# Nanobody side chains at the surface of a bacterial HPr domain-containing protein

Target, a bacterial HPr domain-containing protein: MRKVNIKFRDVEQVRQFVNTIDKFDASFDLGSGKKVVDAKSILGVMALDLSGPLCLRYHSDDKEIEEKIAPFVYMEA

Starting nanobody (VHH): QLQLVESGGGLVQAGGSMRLSCAASRNDDYLLYGWHRQAPGKQRELVAKIFSSSTTYADSVKGRFTISRDNTKNTVYLQMNSLKVEDTAVYYCAALDIVTSTTYWGQGTQVTVSS

Backbone model:
């Protein structure tokens, strides 16, 4: 299982992110505090607090996934 | 553990070019590298990041800066062209290990752009 922090600048980045991960067969969960949603659900993602970093969890070590999500990855710990 | 050492900074005239280098102590495919900068009195900001063939740039540097990686030398570069006085900052190399979710930081290198 992989875990990375991600951050969206605006709603367009949310749409791009969801479209990107929707092409993969892996399961993706996106969390903000205690709230966890299916990251492939745009409505679910929009219900989160999007003002700060979010925790993305997915069950794959497919390097293409990491490559495609890299634009959204937040590097401050 | 991962050590990052920046080099290549210094003084440059506005409109000039400079290349920063970041040497990493190990060669791993799962490292996402970034260049950040911190100007006096400001918060540190992302300048560019790279993972495999994926690159991302801050709007303020698009078209002027290029991030690249040489896997044979464990080195990440930041090519800075058309430099402006507002590019003056300490530039930090960072690496995120996406397996452990650990971020590593270099000590930084000063870039000063004079008019």
């Amino acid at each position: 299982m992989r875990k990375v922090n991600i951050k969206f600048r605006d709603v367009e980045q949310v749409r791009q992110f969801v479209n990107t991960i929707d092409k993969f067969d892996a399961s993706f969960d996106l969390g903000s505090g205690k709230k966890v949603v299916d990251a492939k659900s745009i409505l679910g993602v929009m219900a989160l607090d999007l003002s700060g970093p979010l925790c993305l969890r997915y069950h794959s070590d497919d390097k293409e996934i990491e490559e495609k999500i890299a634009p959204f990855v937040y590097m401050e710990a | 553990q991962l050590q990052l050492v920046e080099s290549g900074g210094g003084l440059v005239q506005a409109g000039g070019s400079m290349r920063l280098s970041c040497a990493a102590s190990r060669n791993d495919d799962y490292l996402l590298y970034g260049w950040h900068r911190q100007a006096p009195g400001k918060q540190r900001e992302l300048v560019a990041k790279i993972f495999s063939s994926s690159t991302t740039y801050a709007d303020s540097v698009k078209g002027r800066f290029t991030i690249s990686r040489d896997n044979t030398k464990n080195t990440v570069y930041l090519q800075m062209n058309s430099l402006k006085v507002e590019d003056t900052a300490v530039y930090y190399c960072a690496a995120l290990d996406i397996v452990t979710s650990t971020t590593y930081w270099g000590q930084g290198t000063q870039v000063t752009v004079s008019s």

The site spans a helical stretch of the target (Lys63 to Phe72), the following loop (Val73 to Ala77) and an N-terminal strand (Arg2 to Asn5). Numbering is sequential along each chain rather than by an antibody scheme, and all substitutions are in the binder. The structures and binding effects are computed predictions that only experiments could confirm.

## CDR1 and CDR2 at the helix and loop

The first candidate carries Leu32→Met, at a CDR1 position that rests against target Ala70, Val73 and Met75. It ranks higher than the start and becomes the running best. Methionine keeps those neighbours, while binder His36 reaches target Ala77 and binder Lys49 reaches Met75. Binder Ser53 and Ser54 give up contacts with target Glu67. The more flexible side chain may settle better into this hydrophobic patch.

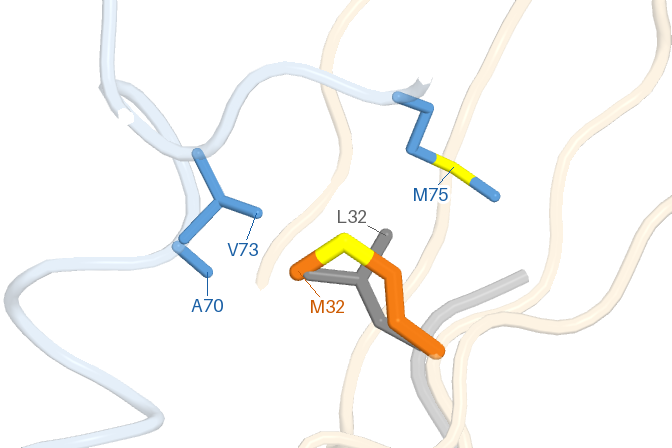
Leu32→Met beside target Ala70, Val73 and Met75, with the old side chain gray, the new one orange and target residues blue. Here and below, any dashes link polar atoms that lie close in one sampled model; the description keeps to bonds found in a majority of the models.

Phe51→Asn replaces a CDR2 ring that lies across target Glu66, Glu67 and Ala70. The candidate ranks far lower, and no reliable bound arrangement emerges. A small polar amide probably cannot cover the helix as the ring does.

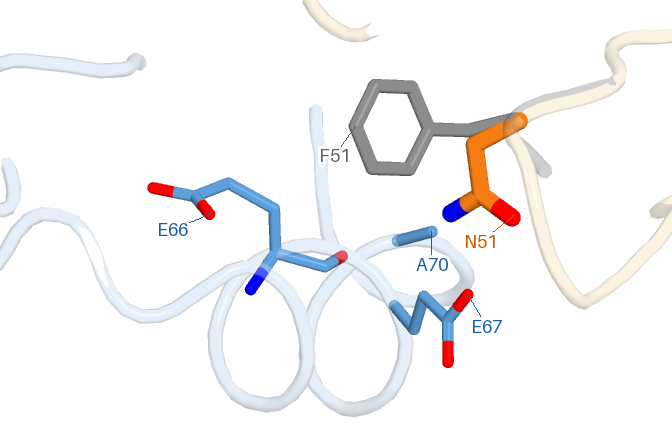
Phe51→Asn, overlaid on the earlier pose, with target Glu66, Glu67 and Ala70.

Tyr33→Leu and Gly34→Trp alter CDR1 residues that only graze target Met75, while Ser52→Tyr replaces a CDR2 serine hydrogen-bonded to target Glu67. By the score, this combination is far inferior. The binder cannot be placed with confidence. Added bulk at 34 or 52 could crowd the fold or the interface, but the effects cannot be separated.

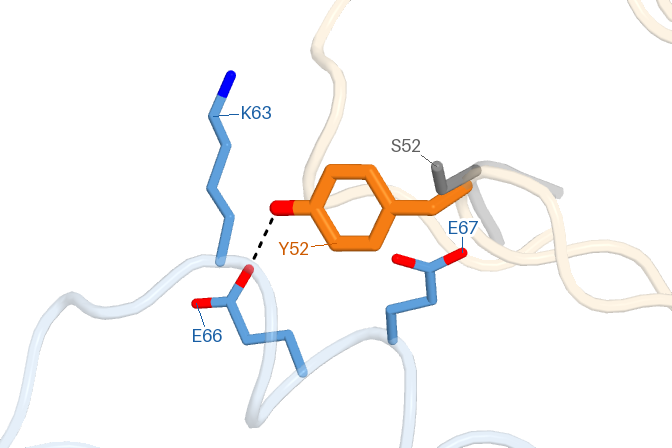
Ser52→Tyr with target Lys63, Glu66 and Glu67.

## CDR3 and the flanks of the site

The next candidate combines Met32→Val, on the hydrophobic patch, with Leu96→Tyr and Ile98→Ala in CDR3. Leu96 brushes target Val73 and Met75, and Ile98 sits against target Val4 and Glu66. It ranks far below the running best, with no dependable model of the complex. Shortening two packing side chains may leave gaps, and tyrosine may fit poorly.

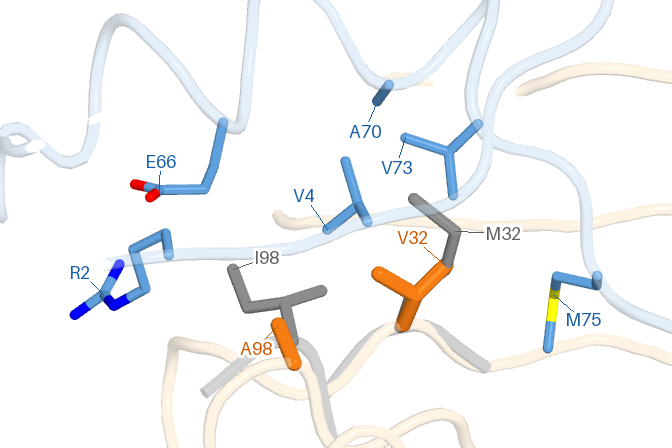
Met32→Val and Ile98→Ala on the earlier pose, with target Val4, Glu66, Ala70, Val73 and Met75.

Leu96→Tyr also appears with Ile98→Arg and Thr56→Leu, the last at a CDR2 residue that just reaches target Pro71. This set scores as far inferior, and its placement is uncertain. Arginine puts a charge where isoleucine meets target Val4, a plausible cost, although the tyrosine shared with the previous candidate is also suspect.

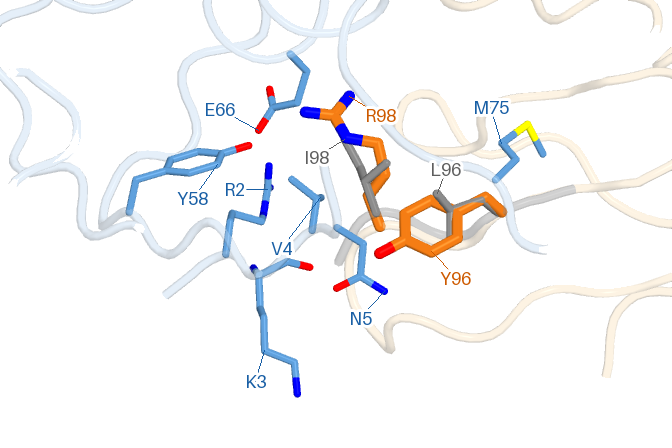
Ile98→Arg and Leu96→Tyr on the earlier pose, with target residues including Val4, Glu66 and Met75.

Ser52→Asn, Leu96→Ile and Ser101→Asp touch all parts of the site: Ser52 bonds to target Glu67, Leu96 skims the loop, and Ser101 hydrogen-bonds to the backbone of target Lys3. The candidate ranks far lower. Without a trustworthy complex the cause stays open, though new branching at 96 or negative charge at 101 could contribute.

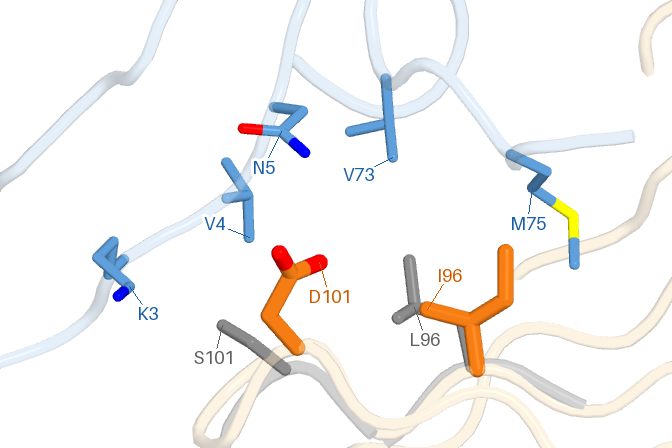
Ser101→Asp and Leu96→Ile on the earlier pose, with target Lys3, Val4, Asn5, Val73 and Met75.

Asp29→Ser replaces a CDR1 residue salt-bridged to target Lys63, and Thr56→Met changes the light contact with target Pro71. The pair ranks lower. Ser29 bonds to Lys63 through backbone, and Met56 finds no lasting partner. Binder Leu96 gains packing on target Met75, but binder Lys49 loses its packing on Pro71. That loss or the missing salt bridge may account for the drop.

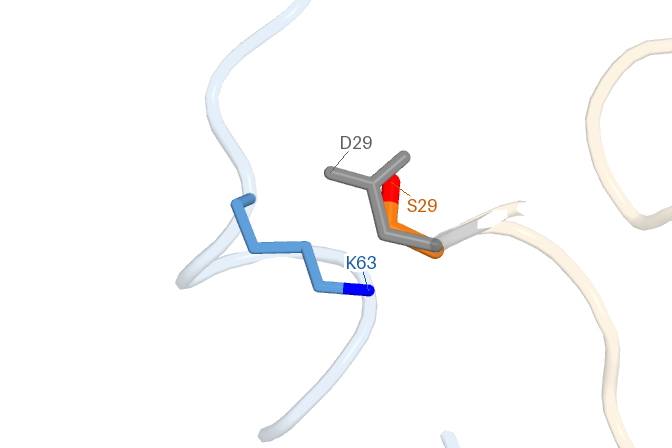
Asp29→Ser with target Lys63.

Asp29→Pro changes the same partner of Lys63, together with Ser101→Gln at the serine bonded to the target's Lys3 backbone. This candidate is far superior by the score, and both substitutions join the running best. Gln101 lies against target Val4 and hydrogen-bonds to Asn5, including its backbone. Pro29 makes a backbone hydrogen bond with Lys63. Binder Tyr30 and Leu96 settle against target Lys63 and Met75 respectively, while binder Ile98 leaves Val4. Glutamine's reach probably suits the strand, and proline may stiffen CDR1, but neither is tested alone here.

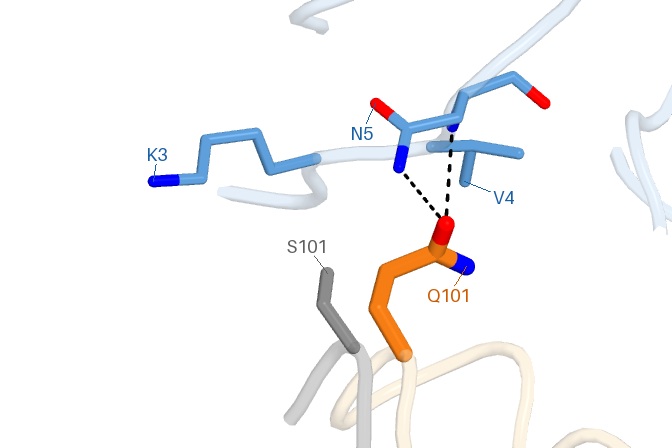
Ser101→Gln with target Lys3, Val4 and Asn5.

## The helix face and the strand

Phe51→Leu and Ile98→Val shrink two hydrophobic residues. The ring now spans target Lys63, Glu66, Glu67 and Ala70, and the isoleucine meets Glu66. The result ranks far lower. Leu51 retains only Ala70, Val98 hardly reaches the target, and the backbone bonds to target Lys63 and Asn5 disappear. The smaller side chains seem unable to fill the space along the helix.

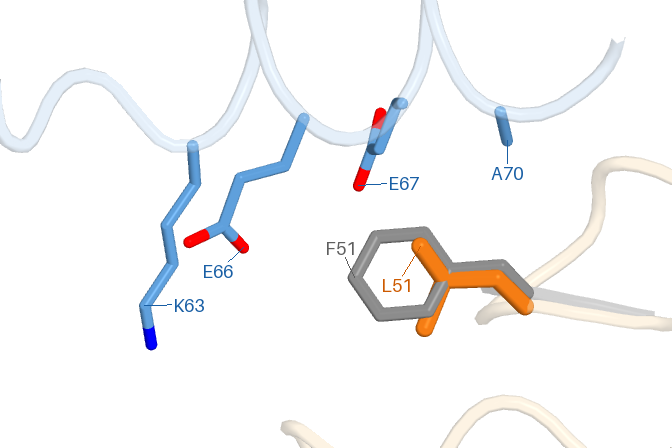
Phe51→Leu with target Lys63, Glu66, Glu67 and Ala70.

On its own, Gln101→Thr swaps out the residue engaging target Val4 and Asn5. It is far inferior by the score. Threonine makes only glancing contact with target Lys3, which suggests that it is too short to reproduce glutamine's hydrogen bonds.

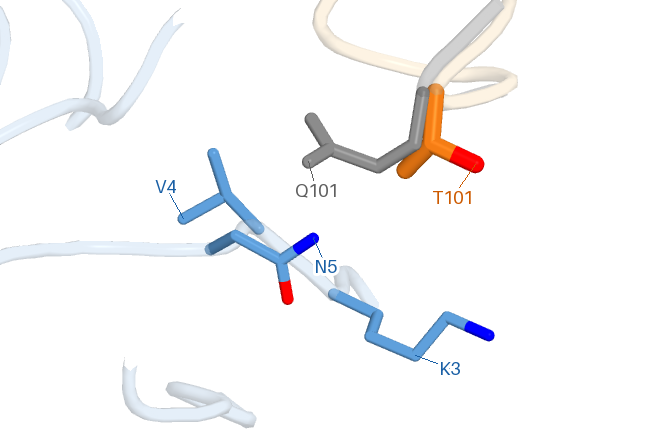
Gln101→Thr with target Lys3, Val4 and Asn5.

Asp28→Ser removes a charge from a CDR1 position with no persistent target contact. The ranking is essentially unchanged, so the running best keeps Asp28. Serine has no steady partner either, as expected of a position outside the interface.

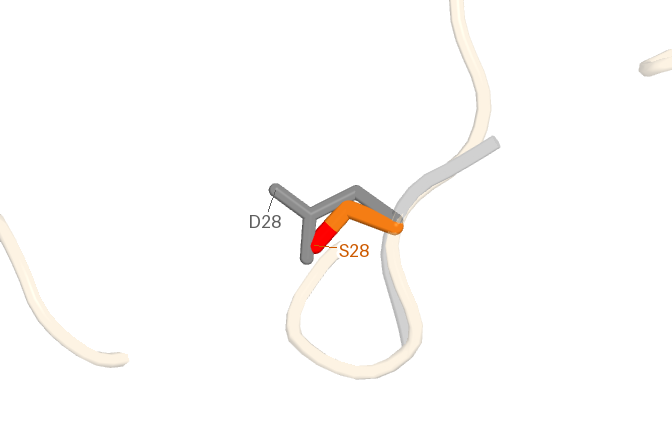
Asp28→Ser, with no target residue near enough to draw.

Pro29→Ala, Ser54→Met and Leu96→Pro come as a group. Pro29 bonds to target Lys63, Ser54 skirts target Glu67, Ala70 and Pro71, and Leu96 leans on target Met75. The group ranks far lower and yields no convincing complex. Proline at 96 could distort the base of CDR3, though either of the other substitutions might also be responsible.

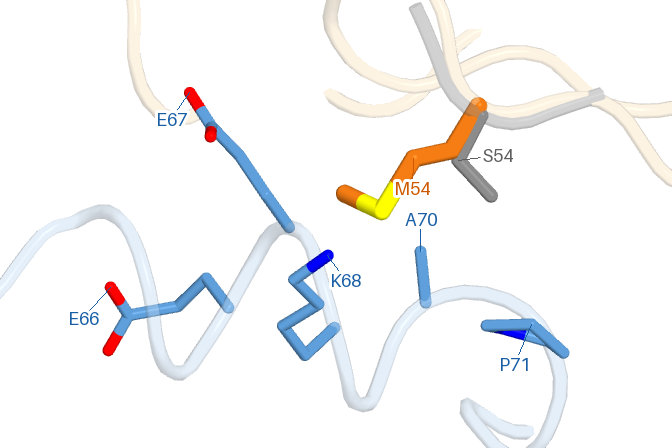
Ser54→Met on the earlier pose, with target residues including Glu67, Ala70 and Pro71.

Lys49→Tyr and Gln101→Trp put aromatic rings at two polar positions. Lys49 in CDR2 hydrogen-bonds to the backbone of target Ala70, Pro71 and Val73, while Gln101 holds the strand. By the score the pair is far inferior, and its binding geometry is unresolved. Lysine's ammonium group suits the carbonyls exposed at a helix end, a role tyrosine is unlikely to fill, and tryptophan may be too bulky for the strand.

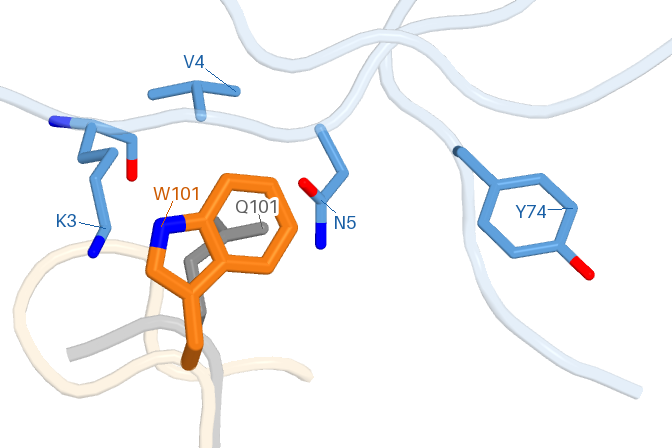
Gln101→Trp on the earlier pose, with target Lys3, Val4, Asn5 and Tyr74.

Gln101→Glu exchanges the amide at target Val4 and Asn5 for a carboxylate of similar size. This candidate ranks far lower. Glu101 rests against target Lys3 and makes no bonds to Asn5. Length alone therefore seems insufficient: the position probably benefits from a neutral group that can donate hydrogen bonds.

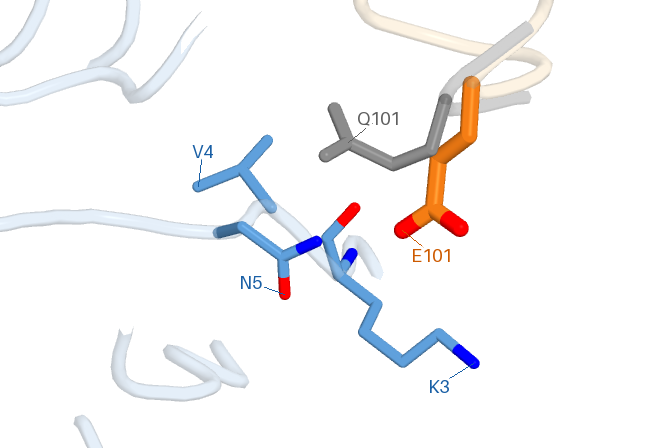
Gln101→Glu with target Lys3, Val4 and Asn5.

## Around the target's charged side chains

In CDR2, Ser52→Ile replaces a residue touching target Glu67, and Ser54→Asp replaces one at the fringe of Glu67, Ala70 and Pro71. Together they are inferior by the score. Ile52 still touches Glu67, Asp54 packs against Ala70 and Pro71, and binder Ile98 regains target Val4, but binder Pro29 loses its bond to Lys63. Another carboxylate near the acidic helix may outweigh the added packing.

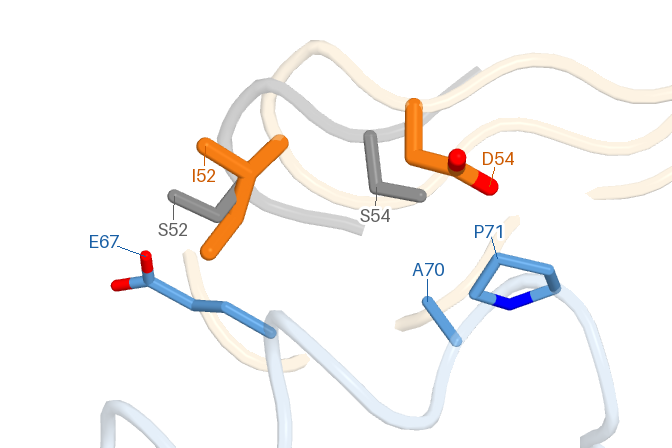
Ser54→Asp and Ser52→Ile with target Glu67, Ala70 and Pro71.

Tyr30→Lys removes a ring lying against target Lys63, while Gln101→Glu again alters the partner of target Val4 and Asn5. The candidate ranks lower. Lys30 has no stable contact and binder Pro29 lets go of Lys63, but Glu101 now forms a salt bridge with target Lys3. That pairing may explain why the drop is milder than with glutamate alone.

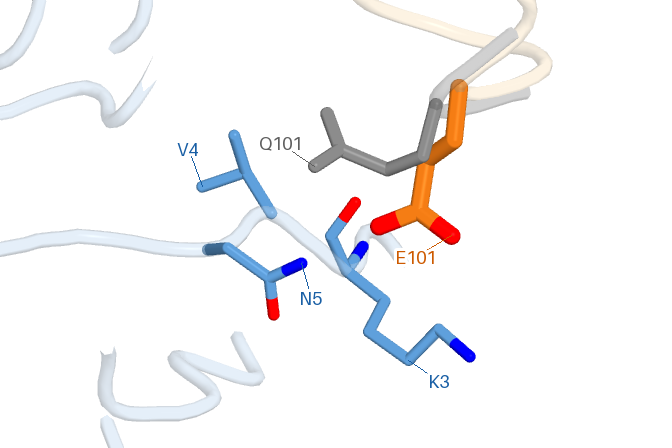
Gln101→Glu beside target Lys3, Val4 and Asn5.

Ser52→Arg, at the contact with target Glu67, arrives with Thr55→Ile and Asp97→Asn, at positions that do not steadily touch the target. This candidate ranks higher, and all three are carried forward. Arg52 forms a salt bridge with target Glu66, and binder Ser53 recovers its hydrogen bonds to Glu67. Binder Pro29 and Tyr30 release Lys63, and Gln101 loses a bond to target Asn5. Better charge matching with the acidic helix is a likely reason, although Ile55 and Asn97, still without contacts, could act indirectly.

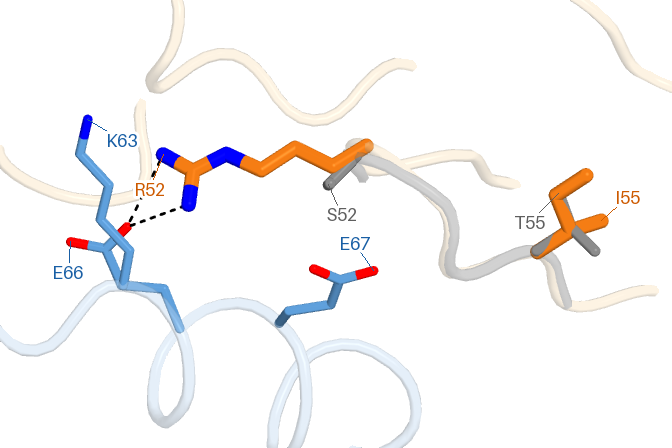
Ser52→Arg and Thr55→Ile with target Lys63, Glu66 and Glu67.

Tyr30→Trp and Arg52→Asn change the residues that now pack against and pair with target Glu66, and Val99→Leu changes a CDR3 contact with target Arg2. The candidate ranks about level with the running best and is not adopted. Trp30 covers target Lys63 and Glu66, Asn52 hydrogen-bonds to Glu67, and Leu99 stays on Arg2. Binder Ile98 and Gln101 regain contacts with Val4 and Asn5, while binder His36 leaves Ala77. The gains may roughly offset the losses, including the salt bridge.

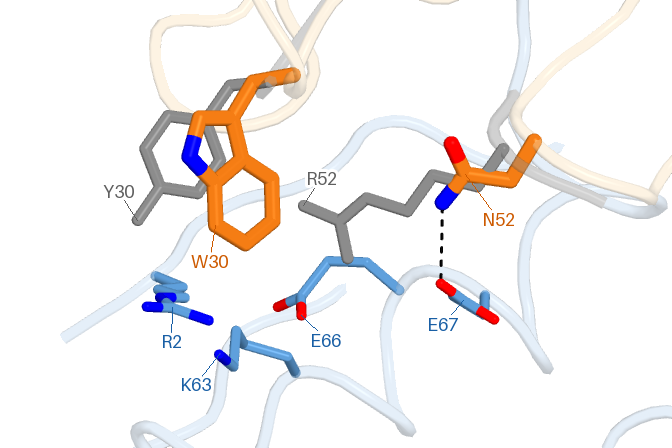
Tyr30→Trp and Arg52→Asn with target Arg2, Lys63, Glu66 and Glu67.

## The whole interface

The best design overall: QLQLVESGGGLVQAGGSMRLSCAASRNDPYLMYGWHRQAPGKQRELVAKIFRSSITYADSVKGRFTISRDNTKNTVYLQMNSLKVEDTAVYYCAALNIVTQTTYWGQGTQVTVSS

It carries Asp29→Pro, Leu32→Met, Ser52→Arg, Thr55→Ile, Asp97→Asn and Ser101→Gln. It ranks far higher than the start, and its interface is predicted with confidence.

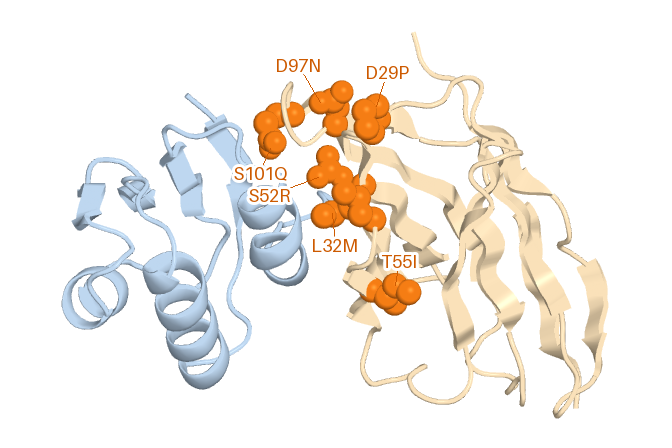
The final complex, with the target pale blue, the binder pale orange and side chains that differ from the start as orange spheres.

The predictions favor hydrophobic cover for target Ala70, Val73 and Met75, supplied by binder Met32 with Leu96 and His36 alongside. On the helix they favor an aromatic ring at binder position 51, a full-sized Ile98, and Lys49 bonded to the backbone at the helix end. Near target Glu66 and Glu67, binder Arg52 and Ser53 provide polar partners, though asparagine at 52 does about as well in one combination. At the strand, the preferred residue at 101 is glutamine, a long, neutral hydrogen-bond donor and acceptor.

The clearest things to avoid for predicted binding are asparagine at 51 and threonine or glutamate at 101, each tested alone. The predictions also disfavor replacing Lys49, Leu96 or Ile98, or placing an acid at 54, but that evidence comes only from combined substitutions.